Designing a minibinder against a polymerase beta nucleotidyltransferase domain protein

The target, a polymerase beta nucleotidyltransferase domain-containing protein from Bacillota, or possibly one domain of it: MDKELLDRFKAFLIKKDNIVFAYVFGSFVSGTQTKDSDVDFAVYLSKVDIDAAEYLGMKVELMDIAKRDVDIVILNSANPLVKNEIFGSGVRLFSKDEELESDFIVKSLFEYEDMKKYYKLSYDTMIERLRKEVSDNG

The starting binder, 86 residues long: MADEEELERKVDEFEDAFESFYKAFRRKYGTRDKEIFKRLLRKGVKIYFRYQDYVYTDNDPSLEEKIEAIKELTEQIEELEDELSR

The site centers on a helical stretch of the target, where hydrophobic I105, V106, L109 and F110 lie between acidic E99 and D103 at one end and E113 and D114 at the other. The binder lays its second helix along this stretch, while its first helix and the following loop meet the target around F110 and E113. All structures and binding outcomes here are computed predictions, not laboratory measurements.

1. K34V shortens a lysine in the binder's second helix that rests against target F110. The complex is predicted to hold together less tightly than that of the starting design, and the mutation is dropped. No reliable binding position emerges. Valine probably cannot reach the ring as lysine's long hydrocarbon stem does, and it is less at home in a helix.

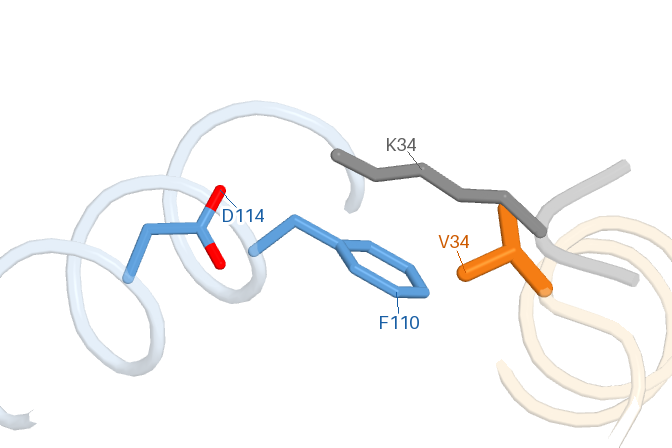
K34V is shown near target F110 and D114, with the old side chain gray, the new one orange and target residues blue. Here and below, any dashes link polar atoms that lie close in one sampled model; the text goes by what most predictions agree on, which may be fewer bonds.

2. Y29A removes a binder loop tyrosine that touches target F110 and E113 and hydrogen bonds to D114. In the prediction, this binder underperforms the starting design, so Y29 stays. Its placement on the target is uncertain, but a lone methyl group likely leaves too little surface to cover F110.

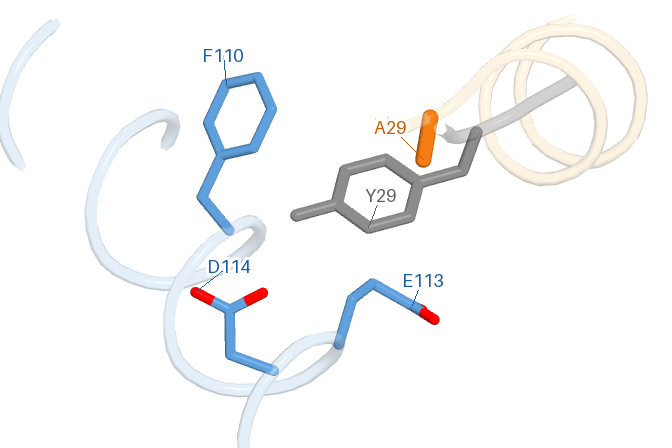
Y29A is shown with target F110, E113 and D114.

3. Y56T replaces a tyrosine late in the second helix that only grazes target K3. The variant is modelled to bind about as well as the starting design and is not kept. Threonine makes no lasting contact, which suggests that the ring contributes little at this stage.

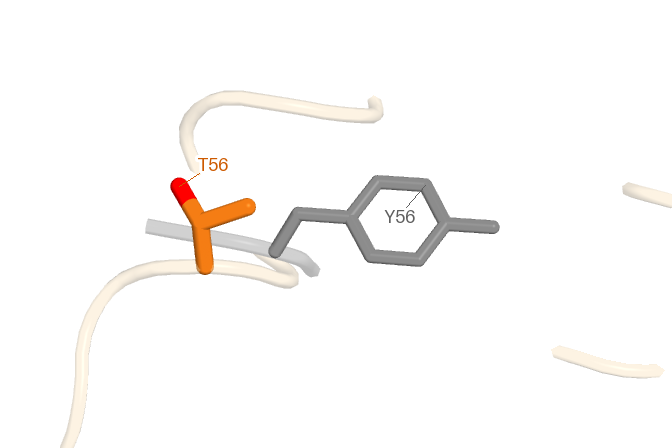
Y56T is shown with no target residue close enough to draw.

4. F37I changes a second-helix phenylalanine that lightly brushes target F110. The variant is a far weaker predicted binder than the starting design and is discarded. It has no dependable placement, and so faint a contact does not explain the loss. The ring may brace the binder's own helices.

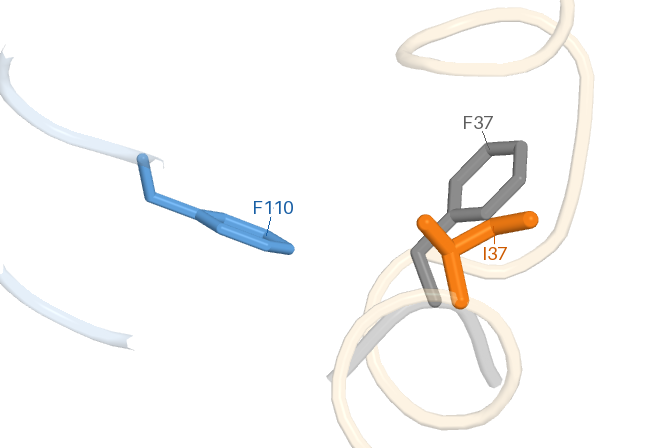
F37I is shown near target F110, with the variant laid onto the earlier design's pose.

5. R42K exchanges one positive residue for another in the second helix, where arginine forms a salt bridge with target D103. Predicted binding is enhanced, and this becomes the best design so far. Lysine pairs with both E99 and D103 of the target and touches S102, while binder D58 gains a salt bridge to target K3. The smaller charged tip may fit better between the acids.

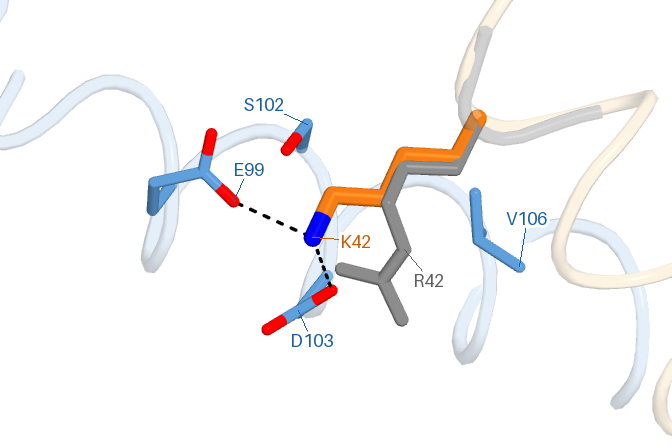
R42K is shown with target E99, S102, D103 and V106.

6. K34R+L41N+K42E alters the second helix, where K34 touches target F110, L41 covers target V106, L109 and F110, and K42 bridges target E99 and D103. The modelled complex is far weaker than that of the best design so far, and none of the mutations is kept. No clear binding position remains. A polar asparagine on hydrophobic surface and a glutamate facing acids are both plausible causes, though their effects cannot be separated.

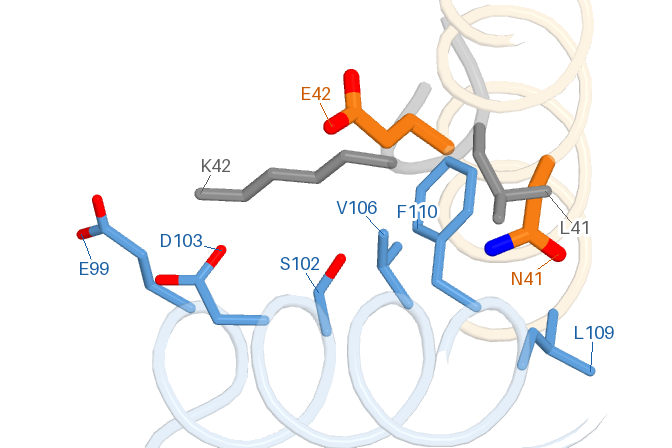
L41N and K42E are shown with target E99, S102, D103, V106, L109 and F110.

7. L41W+V45M enlarges two second-helix residues, L41 over target V106, L109 and F110, and V45 against target S102 and I105. The binder is predicted to fall far short of the best design so far, so both are dropped. It cannot be placed with confidence. Since both replacements are hydrophobic, the likely trouble is bulk that holds the helices apart.

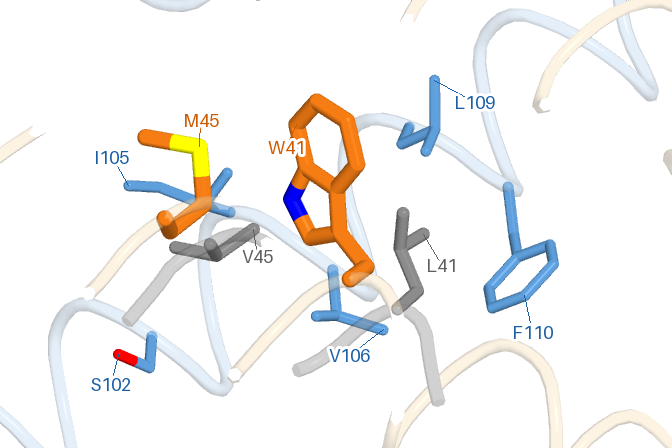
L41W and V45M are shown with target S102, I105, V106, L109 and F110.

8. F25W+K38R changes F25 in the first helix, which touches target F110, and K38 in the second, which touches target V106 and F110. The variant is expected to bind better, and both mutations carry forward. W25 keeps target F110 and extends to E113, while R38 retains lysine's partners. Broader side chains may enclose F110 more fully, but neither mutation is tested alone.

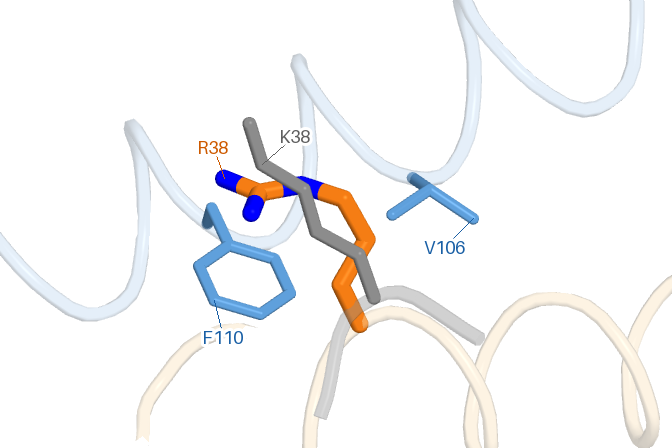
K38R is shown with target V106 and F110.

9. K34Q+F49L+R50F again alters the second helix. K34 touches target F110, F49 nestles among target R92, E98, E101, S102 and I105, and R50 pairs with target E98. The variant is a far weaker predicted binder than the best design so far and is set aside. Q34 only skims F110, L49 keeps just S102 and I105, and F50 has no stable partner. Any of these losses could contribute.

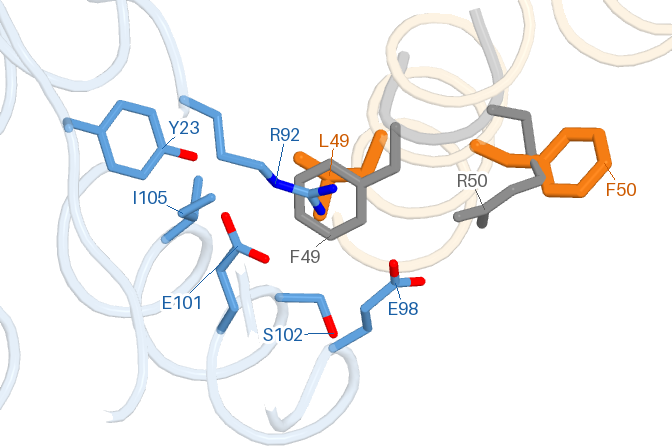
F49L and R50F are shown with target Y23, R92, E98, E101, S102 and I105.

10. K42Q+F49Y neutralizes the lysine bridging target E99 and D103 and adds a hydroxyl to the ring beside target R92 and I105. Computed binding is greatly reduced, and the pair is rejected. The binder sits differently, with Q42 grazing target G90 and Y49 against target N84, G88, L109 and Y112. Losing the salt bridges may free it to shift, although the tyrosine could share responsibility.

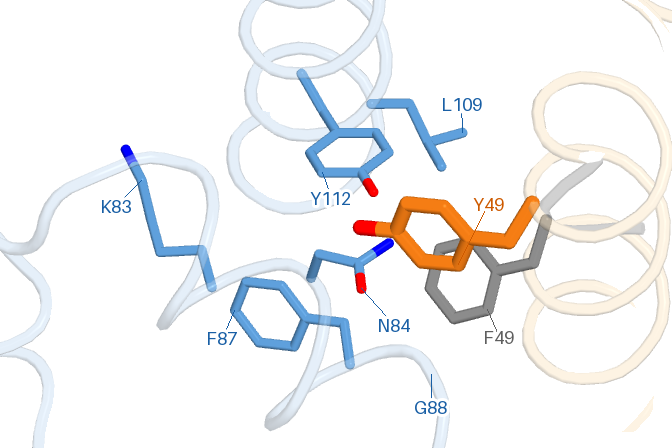
F49Y is shown with target K83, N84, F87, G88, L109 and Y112, with the old binder laid onto the new pose.

11. R26S+F49Y+T57F changes first-helix R26, which touches target E113, F49 beside target R92 and I105, and T57, which has no regular partner at the end of the second helix. The complex is predicted to be tighter, making this the best design so far. F57 reaches target L6 and strand residues V91, R92 and L93, and Y49 lies against target Y23, R92 and I105. Hydrogen bonds link S26 to target E113 and K116, binder Y22 to target E113, and binder Q52 to the backbone of target G90, while binder R50 loses its salt bridge. Burying a second hydrophobic patch is a plausible reason, but the gain belongs to the combination. Tyrosine at 49 is evidently tolerated here, with K42 present.

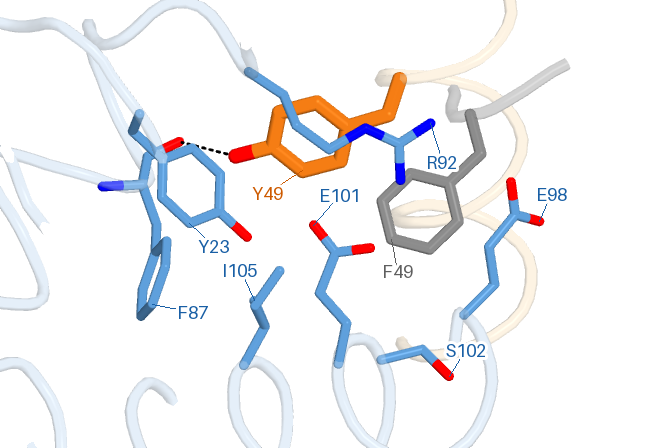
F49Y is shown with target Y23, F87, R92, E98, E101, S102 and I105.

12. N59K puts a positive charge at a binder loop position that has no lasting target contact. The modelled binder roughly matches the best design so far, and N59 stays. Lysine does form a salt bridge with target D7. At an exposed edge, such a pair may barely repay the cost of displacing water and restraining a flexible side chain.

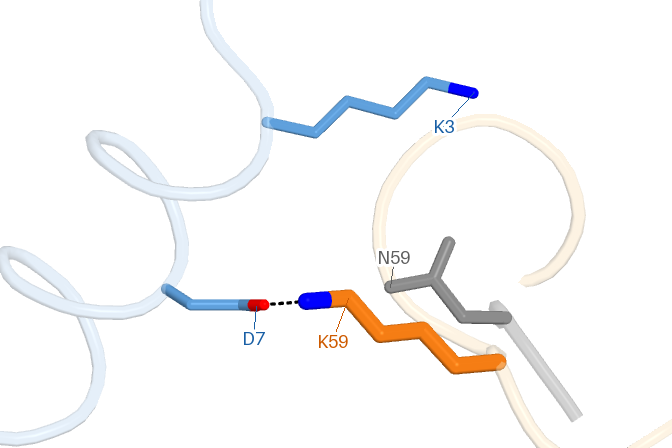
N59K is shown with target K3 and D7.

13. Y48K+D82E replaces second-helix Y48, which just reaches target G88, and third-helix D82, which does not engage the target. The variant is expected to bind far worse than the best design so far and is dropped. Its position is unresolved, so contacts offer no explanation. Trading a ring for a charge is the more drastic change, but this pair alone cannot assign the cause.

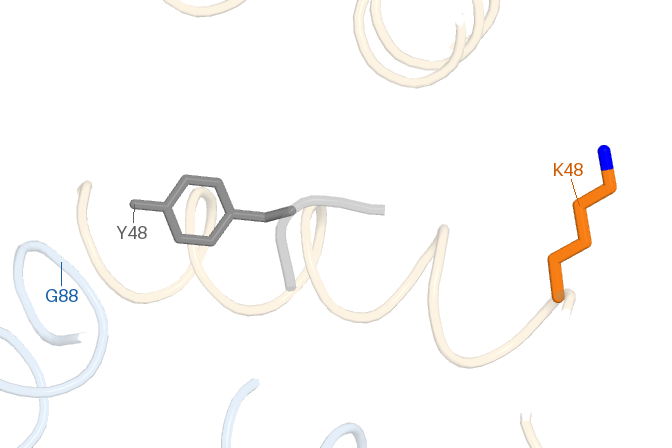
Y48K is shown near target G88, with the variant laid onto the earlier design's pose.

14. Y29I changes the loop tyrosine that now touches target F110, E113, D114 and K117 and hydrogen bonds to D114. Predicted binding is little different from that of the best design so far, and tyrosine is retained. Isoleucine still meets F110 and E113, though binder L41 loses touch with F110. Read alongside Y29A, this suggests that hydrophobic bulk matters more here than the hydrogen bond.

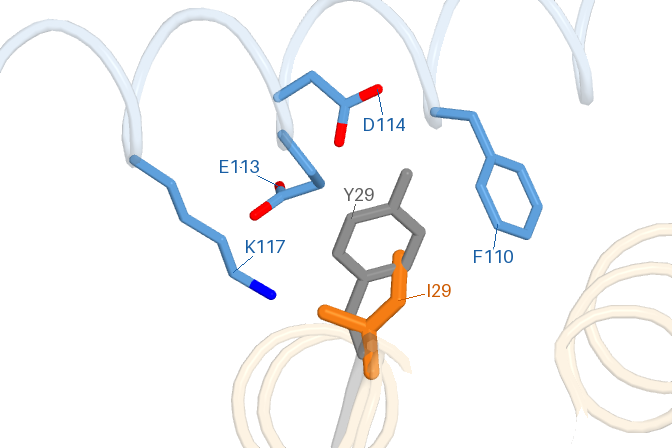
Y29I is shown with target F110, E113, D114 and K117.

15. K42L swaps in a hydrophobic residue for the lysine that pairs with target E99 and D103 and lies along S102 and V106. Predicted binding drops sharply, so K42 stays. Leucine preserves the S102 and V106 contacts but forms no salt bridges, and binder Y22 moves its hydrogen bond from target E113 to N84. Positive charge seems to be what this position needs, consistent with the variants carrying glutamate or glutamine.

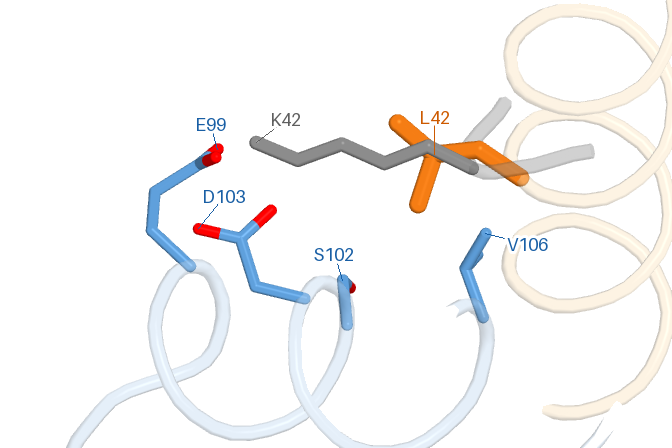
K42L is shown with target E99, S102, D103 and V106.

16. G30D adds an acidic side chain at a binder loop glycine that scarcely meets target K117. The complex is computed to be tighter than that of the best design so far, and the mutation carries forward. D30 forms a salt bridge with K117, and binder Y29 gains hydrogen bonds to the backbone of target E113 and D114, while S26 loses its own to target E113 and K116. The new charge pair may seat the whole loop more closely.

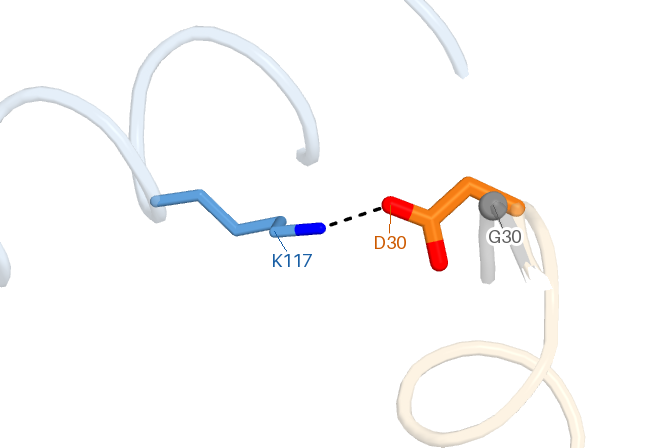
G30D is shown with target K117.

17. Y48K now comes alone, replacing a tyrosine that has no persistent target contact. The variant is a far weaker predicted binder than the best design so far and is not kept. Lysine gains hydrogen bonds to the backbone of target F87 and G88, and at target E113 binder Y22 loses some contact as S26 regains a hydrogen bond. These changes do not explain the loss. The ring may support the binder's own fold.

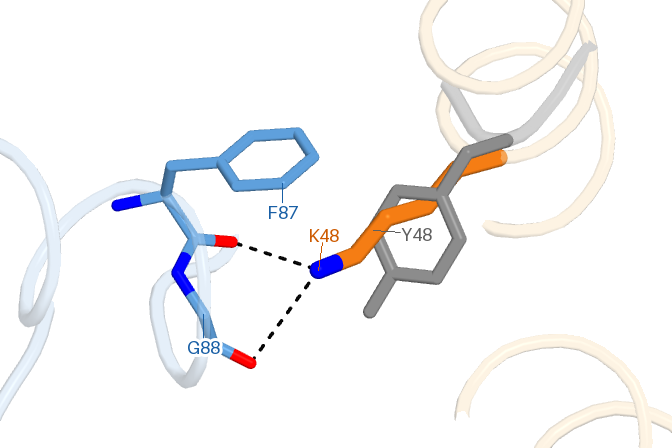
Y48K is shown with target F87 and G88.

18. Y22M+D53Y replaces first-helix Y22, which hydrogen bonds to target E113, and second-helix D53, which forms a salt bridge with target R92. Modelled binding is reduced, and neither mutation is adopted. M22 only brushes target L109, and Y53 finds no steady partner. Binder Y29 loses its hydrogen bonds to the target backbone, although S26 regains bonds to target E113 and K116. Giving up either polar pairing could account for the decline.

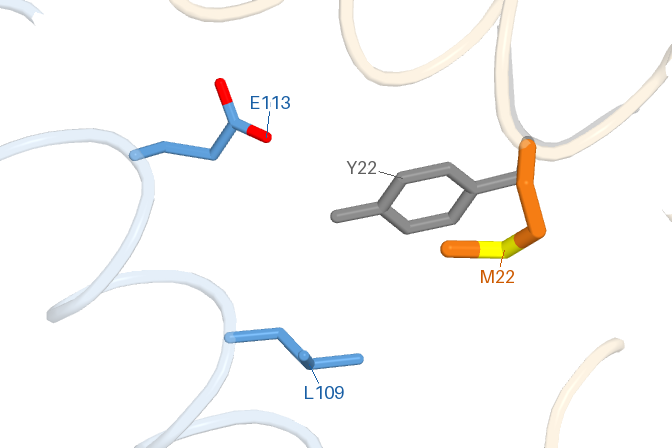
Y22M is shown with target L109 and E113.

The best design overall is variant 16, which carries F25W+R26S+G30D+K38R+R42K+F49Y+T57F. It is predicted to bind far better than the start, with a confidently modelled interface.

Its sequence: MADEEELERKVDEFEDAFESFYKAWSRKYDTRDKEIFRRLLKKGVKIYYRYQDYVYFDNDPSLEEKIEAIKELTEQIEELEDELSR

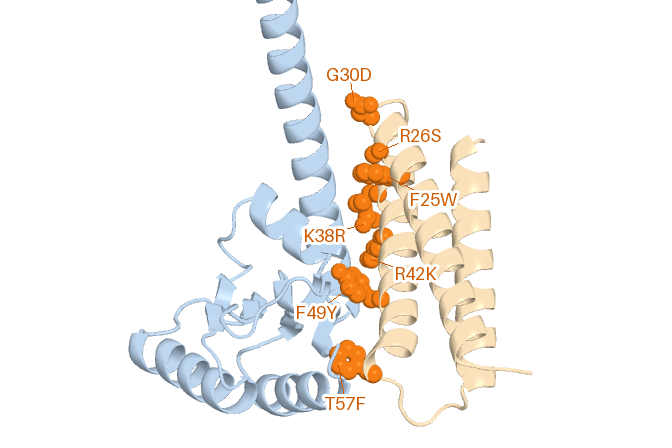
The final complex is shown with the target pale blue, the binder pale orange and side chains that differ from the start as orange spheres.

Against this target, the predictions favor a closely fitted hydrophobic center. Modestly sized L41 and V45 on the binder cover target I105, V106 and L109, while W25, a bulky residue at 29 and the long stems of K34 and R38 surround target F110. At the other end, aromatic Y49 and F57 lie on the target's strands, with F57 also reaching target L6.

Around that center, they favor complementary charges. Binder position 42 has the clearest preference, a lysine between target E99 and D103, supported in the final model by R38 and K46. Binder D30 and D53 face target K117 and R92, and binder Y22 donates a hydrogen bond to target E113.

The predictions argue against removing the positive charge at 42, cutting 29 down to alanine or shortening 34 to valine. From combined mutations only, they also disfavor a polar residue at 41, extra bulk at 41 and 45, and leucine at 49. Finally, they favor keeping the binder's aromatic F37 and Y48, even though these hardly touch the target.